Student: A tryptophan, with a phenylalanine and an arginine nearby, stands out in the site on this target, a bacterial MarR family transcriptional regulator.

The target's sequence is MPLMNSDRQQTLGFLVHAAGRLVRKSFERRADGLGLGMSSSQWRLLFWVAKEEGVTQARLAELLEIEPISVSRLIDRMVQNGWIERRSDATDRRVRVIFTTKKGRDAYAELKAVARQVSDEALDGLPEETRQALVKGLEALIENLSLCDGTNASGELPCGSGRATDAKNDTLESA

The starting minibinder is SSSSDRTSFRIFQIILILDFAYQIEQRKASGSSSEEELARRRRILRRLIELYREGDEDAFLEVLVQLSANQ

How do they meet?

Tutor: The binder's first helix lies along target residues such as Val23, Leu123 and Ile142, while its third reaches Phe27, Arg44, Phe47 and that tryptophan, Trp48. All structures here are modeled, so every binding effect is a prediction. Each variant makes one swap in the binder and is compared with the parent sequence, the best design so far.

Student: What is the verdict on Arg43 to Thr?

Tutor: Neutral, by prediction, so the parent sequence stays. Arg43, in the binder's second helix, rests against Leu172 in the target's tail, whereas threonine finds no lasting partner. That peripheral contact seems dispensable.

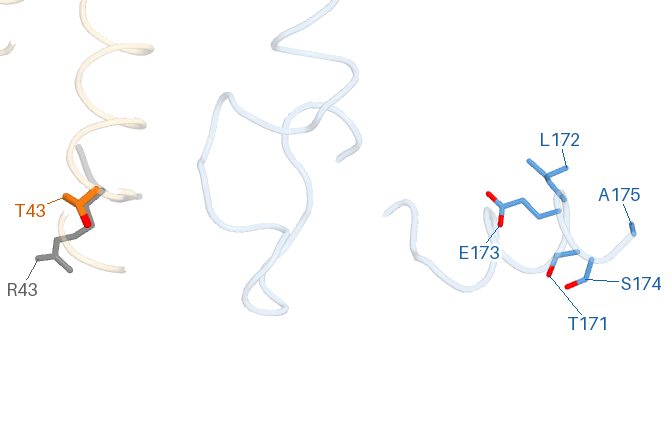
Arg43 to Thr near target Leu172, with the old side chain gray, the new one orange and target residues blue. Each close-up shows one of several predicted models, with close polar atoms joined by dashes; the discussion ignores those that don't recur across predictions.

Student: Does Glu57 to Trp compromise binding?

Tutor: No, it is predicted to match the parent sequence, and is not kept. This loop position trades a salt bridge with target Arg116 for packing against Lys112 and Ala115. The ring may repay the lost charge pair without adding more.

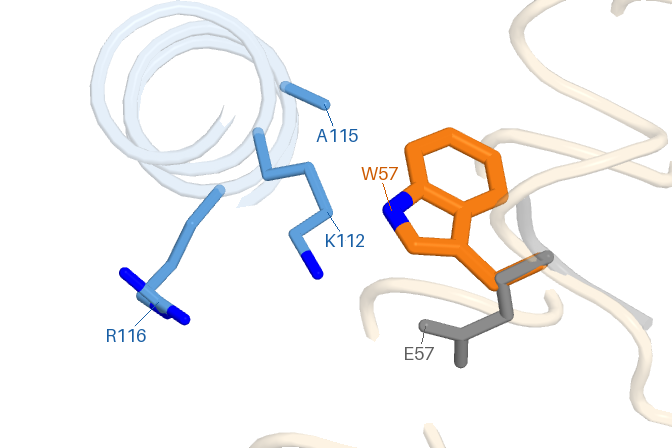
Glu57 to Trp with target Lys112, Ala115 and Arg116.

Student: Does Leu18 to Gly weaken or strengthen the grip?

Tutor: Neither, the modeled grip is essentially unchanged, and leucine stays. In the first helix it meets target Val16, Leu141 and Ile142, while glycine only grazes Val16. Losing a hydrophobic side chain usually costs something, and small gains elsewhere do not clearly explain the tolerance.

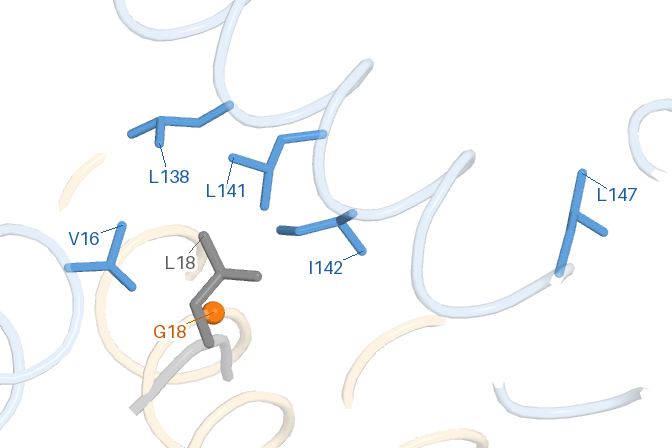
Leu18 to Gly with target Val16, Leu141 and Ile142.

Student: Does Asp19 to Val improve complementarity?

Tutor: No, predicted binding worsens, so the swap is dropped. Asp19, in the first helix, hydrogen-bonds to target His17, lies against Gly20 and forms a salt bridge with Arg24. Valine packs against Val16 and Gly20 but can make neither polar bond, which probably explains the loss.

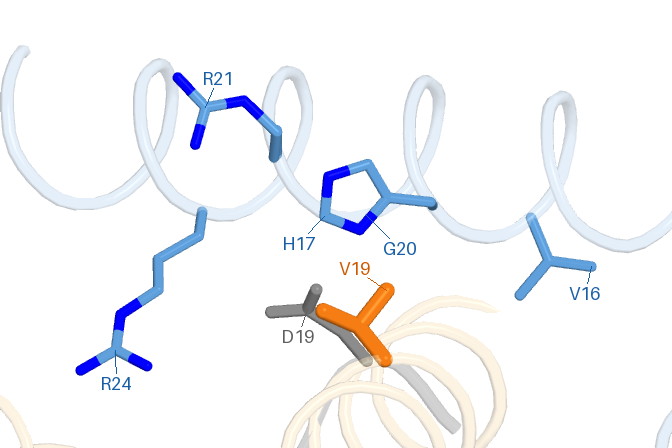
Asp19 to Val with target Val16, His17, Gly20 and Arg24.

Student: And the verdict on Ser8 to Asn?

Tutor: Beneficial in the model, and this variant becomes the parent sequence. Ser8, early in the first helix, hydrogen-bonds to target Arg131 and has a backbone hydrogen bond with Ser119. Asparagine keeps the Arg131 bond, adds one to Asp120, and packs against Ser119 and Leu123. Its longer amide, both donor and acceptor, seems to span this partly polar patch better.

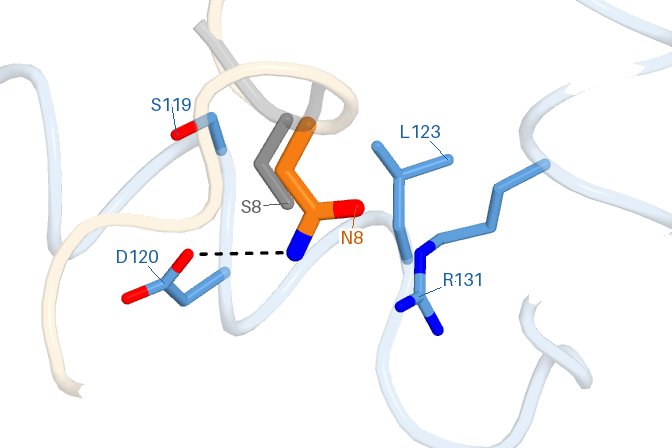
Ser8 to Asn with target Ser119, Asp120, Leu123 and Arg131.

Student: Is binding compromised by Asp58 to Lys?

Tutor: No, the prediction is about level, and aspartate stays. This loop residue gives up target Phe47 and a salt bridge with Lys112, and lysine leans on Tyr108 instead. The binder shifts, and its Glu57 pairs with Lys112, which may cushion the charge reversal.

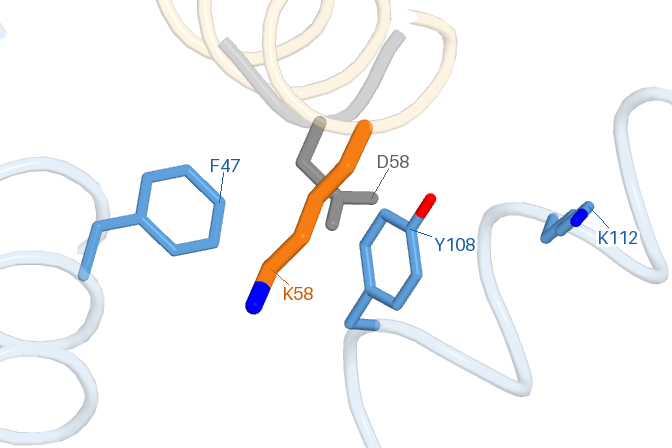
Asp58 to Lys with target Phe47, Tyr108 and Lys112.

Student: Is the grip weaker or stronger with Leu16 to Ala?

Tutor: Far weaker, as computed, so leucine remains. From the first helix it packs against target Val23 and Arg24, while alanine holds no stable contact. A lone methyl group probably leaves a gap in the middle of the interface.

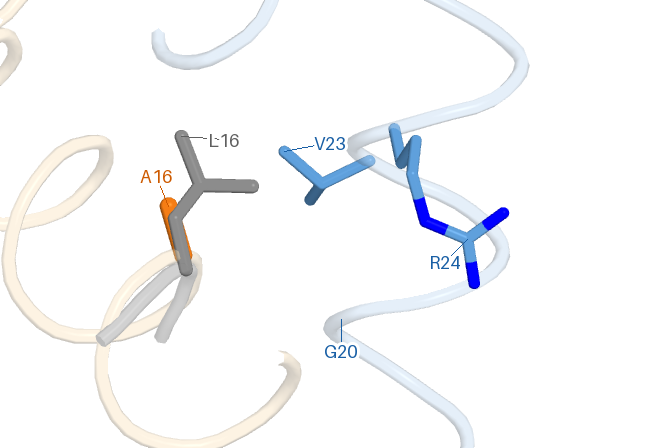
Leu16 to Ala with target Gly20, Val23 and Arg24.

Student: Does Leu16 to Val make a better fit?

Tutor: No, binding is expected to worsen, though less severely than with alanine, and this swap is also dropped. Valine only brushes target Val23 and misses Arg24. The order of leucine, valine and alanine suggests that reach matters as well as hydrophobicity.

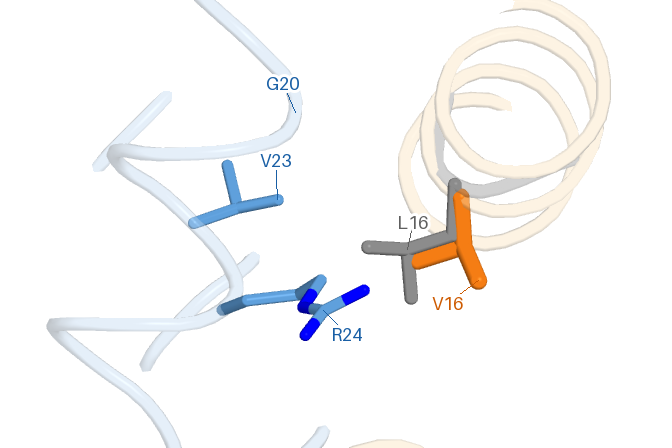
Leu16 to Val with target Gly20, Val23 and Arg24.

Student: What is the verdict on Asp19 to Ala?

Tutor: Detrimental, by prediction, so aspartate stays. Alanine skims target Val16, His17 and Gly20, losing the hydrogen bond to His17 and the salt bridge to Arg24. Nonpolar replacements of different sizes both fall short, which points to the carboxylate as the useful feature.

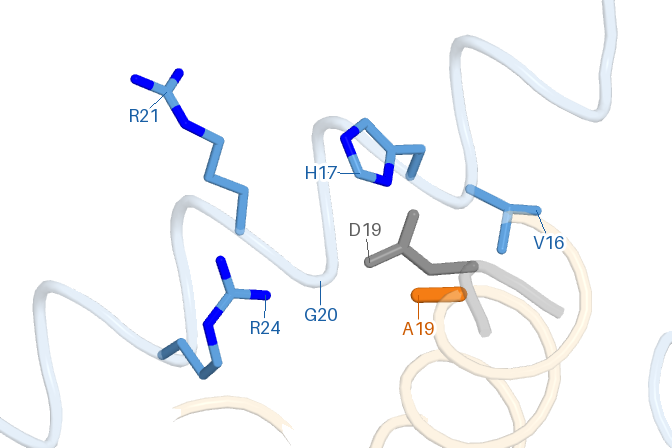
Asp19 to Ala with target Val16, His17, Gly20 and Arg24.

Student: Does Glu50 to Arg compromise binding?

Tutor: No, it is a predicted improvement and joins Asn8 in the parent sequence. Neither side chain at this second-helix position steadily touches the target. The binder repositions, with its Phe9 gaining target Arg116 and Ser119 and its Phe12 gaining Ala122, while other contacts go. The benefit may be indirect, but the contacts do not establish its cause.

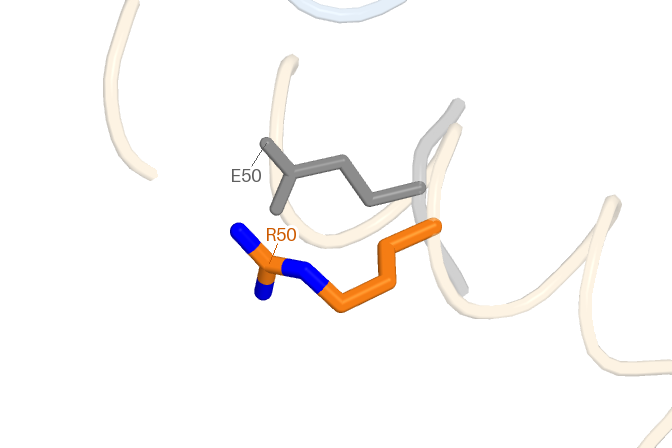
Glu50 to Arg, with no target residue near enough to draw.

Student: Does Asp58 to Phe loosen or tighten the hold?

Tutor: It loosens it in the model and is discarded. In the current parent sequence, Asp58 hydrogen-bonds to target Tyr108 and pairs with Lys112. Phenylalanine instead packs against Phe47, Ala50, Lys51 and Tyr108. Lysine was tolerated here in an earlier parent sequence, so lost negative charge is an incomplete explanation. The rigid ring may displace the binder, which shifts and loses the contacts just gained by its Phe9 and Phe12.

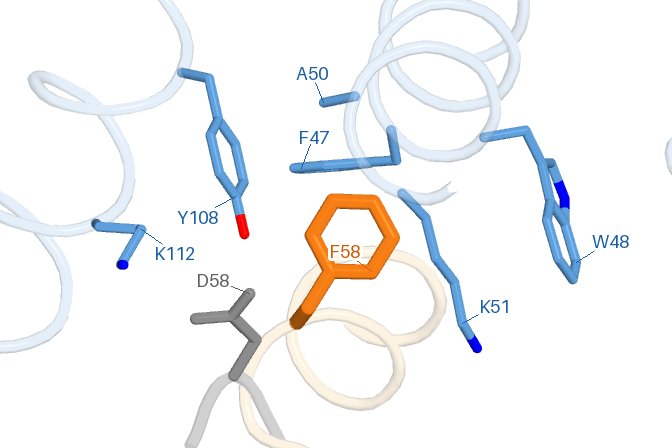
Asp58 to Phe with target Phe47, Lys51, Tyr108 and Lys112.

Student: Does Leu64 to Met improve complementarity?

Tutor: No, predicted binding worsens sharply, and leucine stays. From the third helix it sits against target Arg24, Phe27 and Ala115. Methionine loses Ala115, the binder moves, and its Leu61 leaves target Lys112. Leucine's branched shape may seat this helix in a way a flexible, unbranched chain cannot.

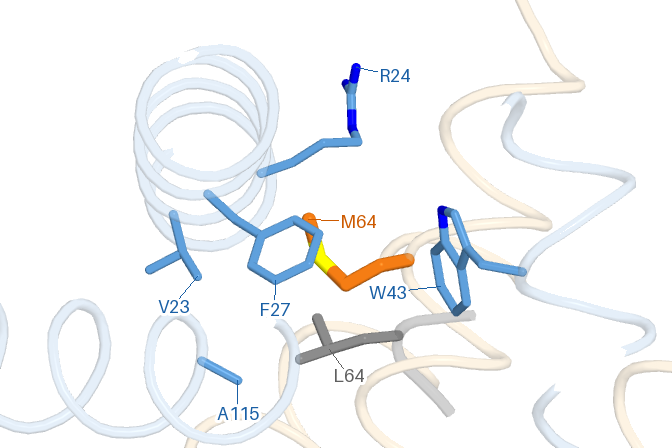
Leu64 to Met with target Arg24, Phe27 and Ala115.

Student: And the verdict on Ile14 to Lys?

Tutor: Detrimental, as modeled, so it is not carried forward. Both side chains at this first-helix position touch target Leu138, Glu139 and Ile142, but lysine forms no salt bridge with the glutamate. Placing a charge beside the two hydrophobic residues is the likely cost.

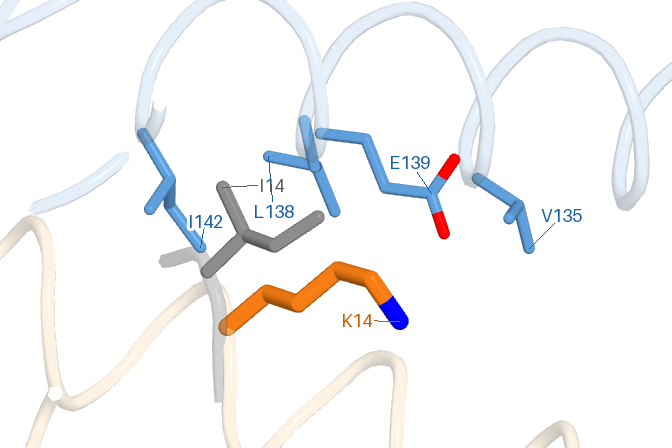
Ile14 to Lys with target Leu138, Glu139 and Ile142.

Student: Does Arg40 to Asn compromise binding?

Tutor: Yes, the prediction says it does, and arginine stays. Arg40, in the second helix, only just reaches target Glu65, and asparagine has no regular partner. Elsewhere, binder Leu16 loses target Arg24. So faint a direct contact hardly explains the decline.

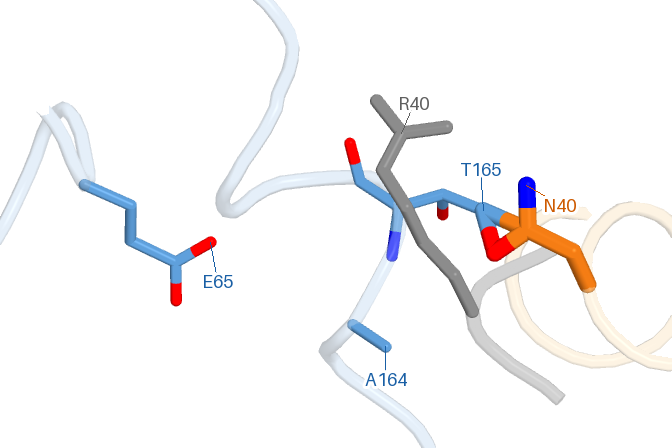
Arg40 to Asn near target Glu65.

Student: Does Phe12 to Met weaken or strengthen the grip?

Tutor: It is predicted to strengthen it, and this variant becomes the parent sequence. Both residues, in the first helix, pack against target Val23, Ser119, Ala122 and Leu123. Methionine may adapt to that pocket better than a rigid ring, though the unchanged partners leave this uncertain. Binder Leu61 also gains target Phe47, while Asn8 loses its bond to target Asp120.

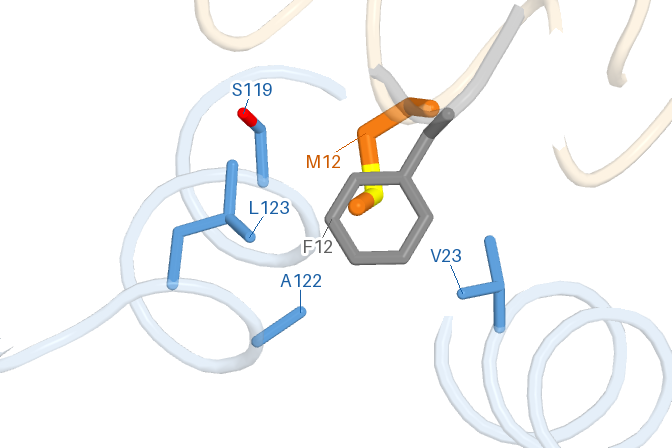
Phe12 to Met with target Val23, Ser119, Ala122 and Leu123.

Student: Does Asp5 to Glu improve the fit?

Tutor: No, computed binding is about unchanged, so aspartate stays. Near the start of the first helix, Asp5 forms a salt bridge with target Arg116 but sits close to the like-charged Asp120. Glutamate simply rests against Arg116. Losing an attraction and a repulsion together may balance out.

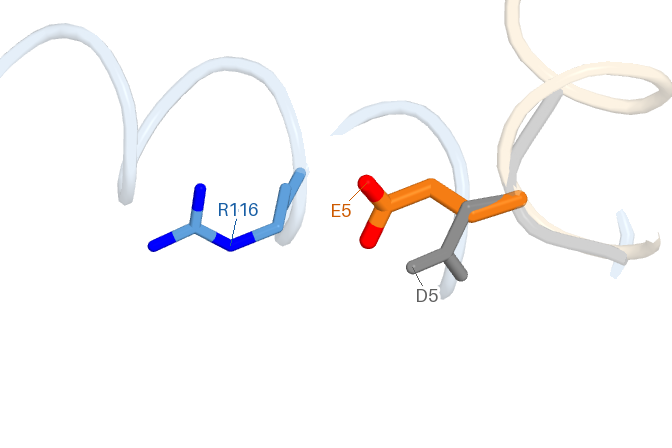
Asp5 to Glu with target Arg116.

Student: What is the verdict on Glu62 to Ile?

Tutor: Detrimental in the prediction, and it is dropped. Glu62, in the third helix, lies against target Phe47 and Trp48, while isoleucine keeps only Phe47. Binder Gln66 also loses its hydrogen bond to target Arg44. Glutamate's length and polar tip probably suit this aromatic edge better than extra hydrophobicity does.

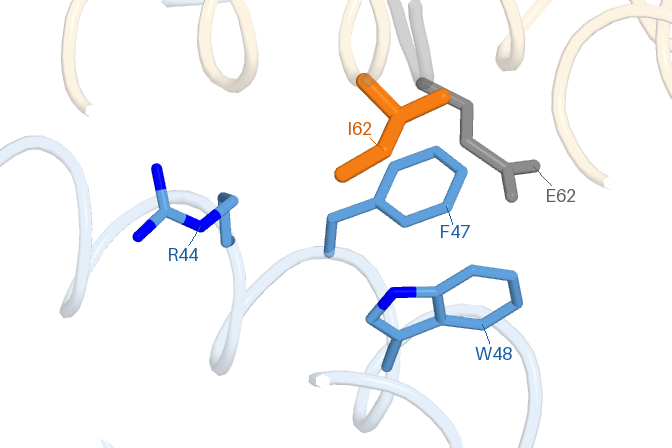
Glu62 to Ile with target Arg44, Phe47 and Trp48.

Student: Which design comes out best overall?

Tutor: The one combining Ser8 to Asn, Glu50 to Arg and Phe12 to Met. It is predicted to bind far better than the start, with a confidently modeled interface.

Its sequence is SSSSDRTNFRIMQIILILDFAYQIEQRKASGSSSEEELARRRRILRRLIRLYREGDEDAFLEVLVQLSANQ

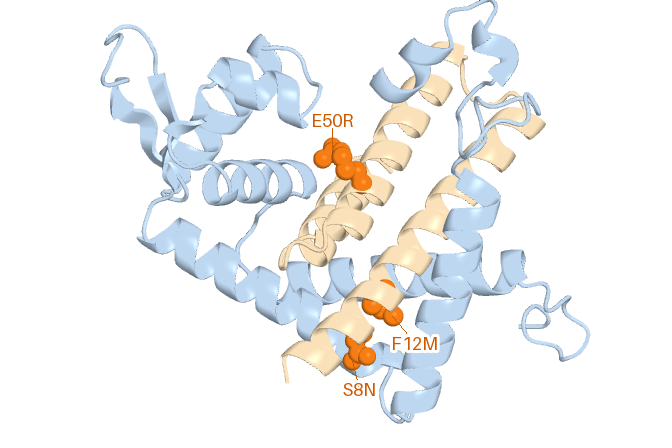
The final complex, with the target pale blue, the binder pale orange and the changed side chains as orange spheres.

Student: So what does this target want from a binder?

Tutor: The predictions favor hydrophobic side chains of the right shape along the first and third helices. Binder Leu16 against target Val23 and Arg24, and binder Leu64 against target Phe27 and Ala115, are the most sensitive positions tried. They also favor methionine at binder position 12 and isoleucine at 14. Binder Ile11, Leu61 and Val65 pack extensively too, but are untested.

Around that core, the predictions favor polar partners: binder Asp19 for target His17 and Arg24, Asn8 for target Arg131, and Glu62 beside target Trp48. Arginine is preferred at binder positions 40 and 50, for unclear reasons, while 5, 18, 43 and 57 tolerate the swaps tried. The changes to avoid are shortening Leu16, putting methionine at 64, lysine at 14 or phenylalanine at 58, and replacing Asp19 or Glu62 with a nonpolar side chain.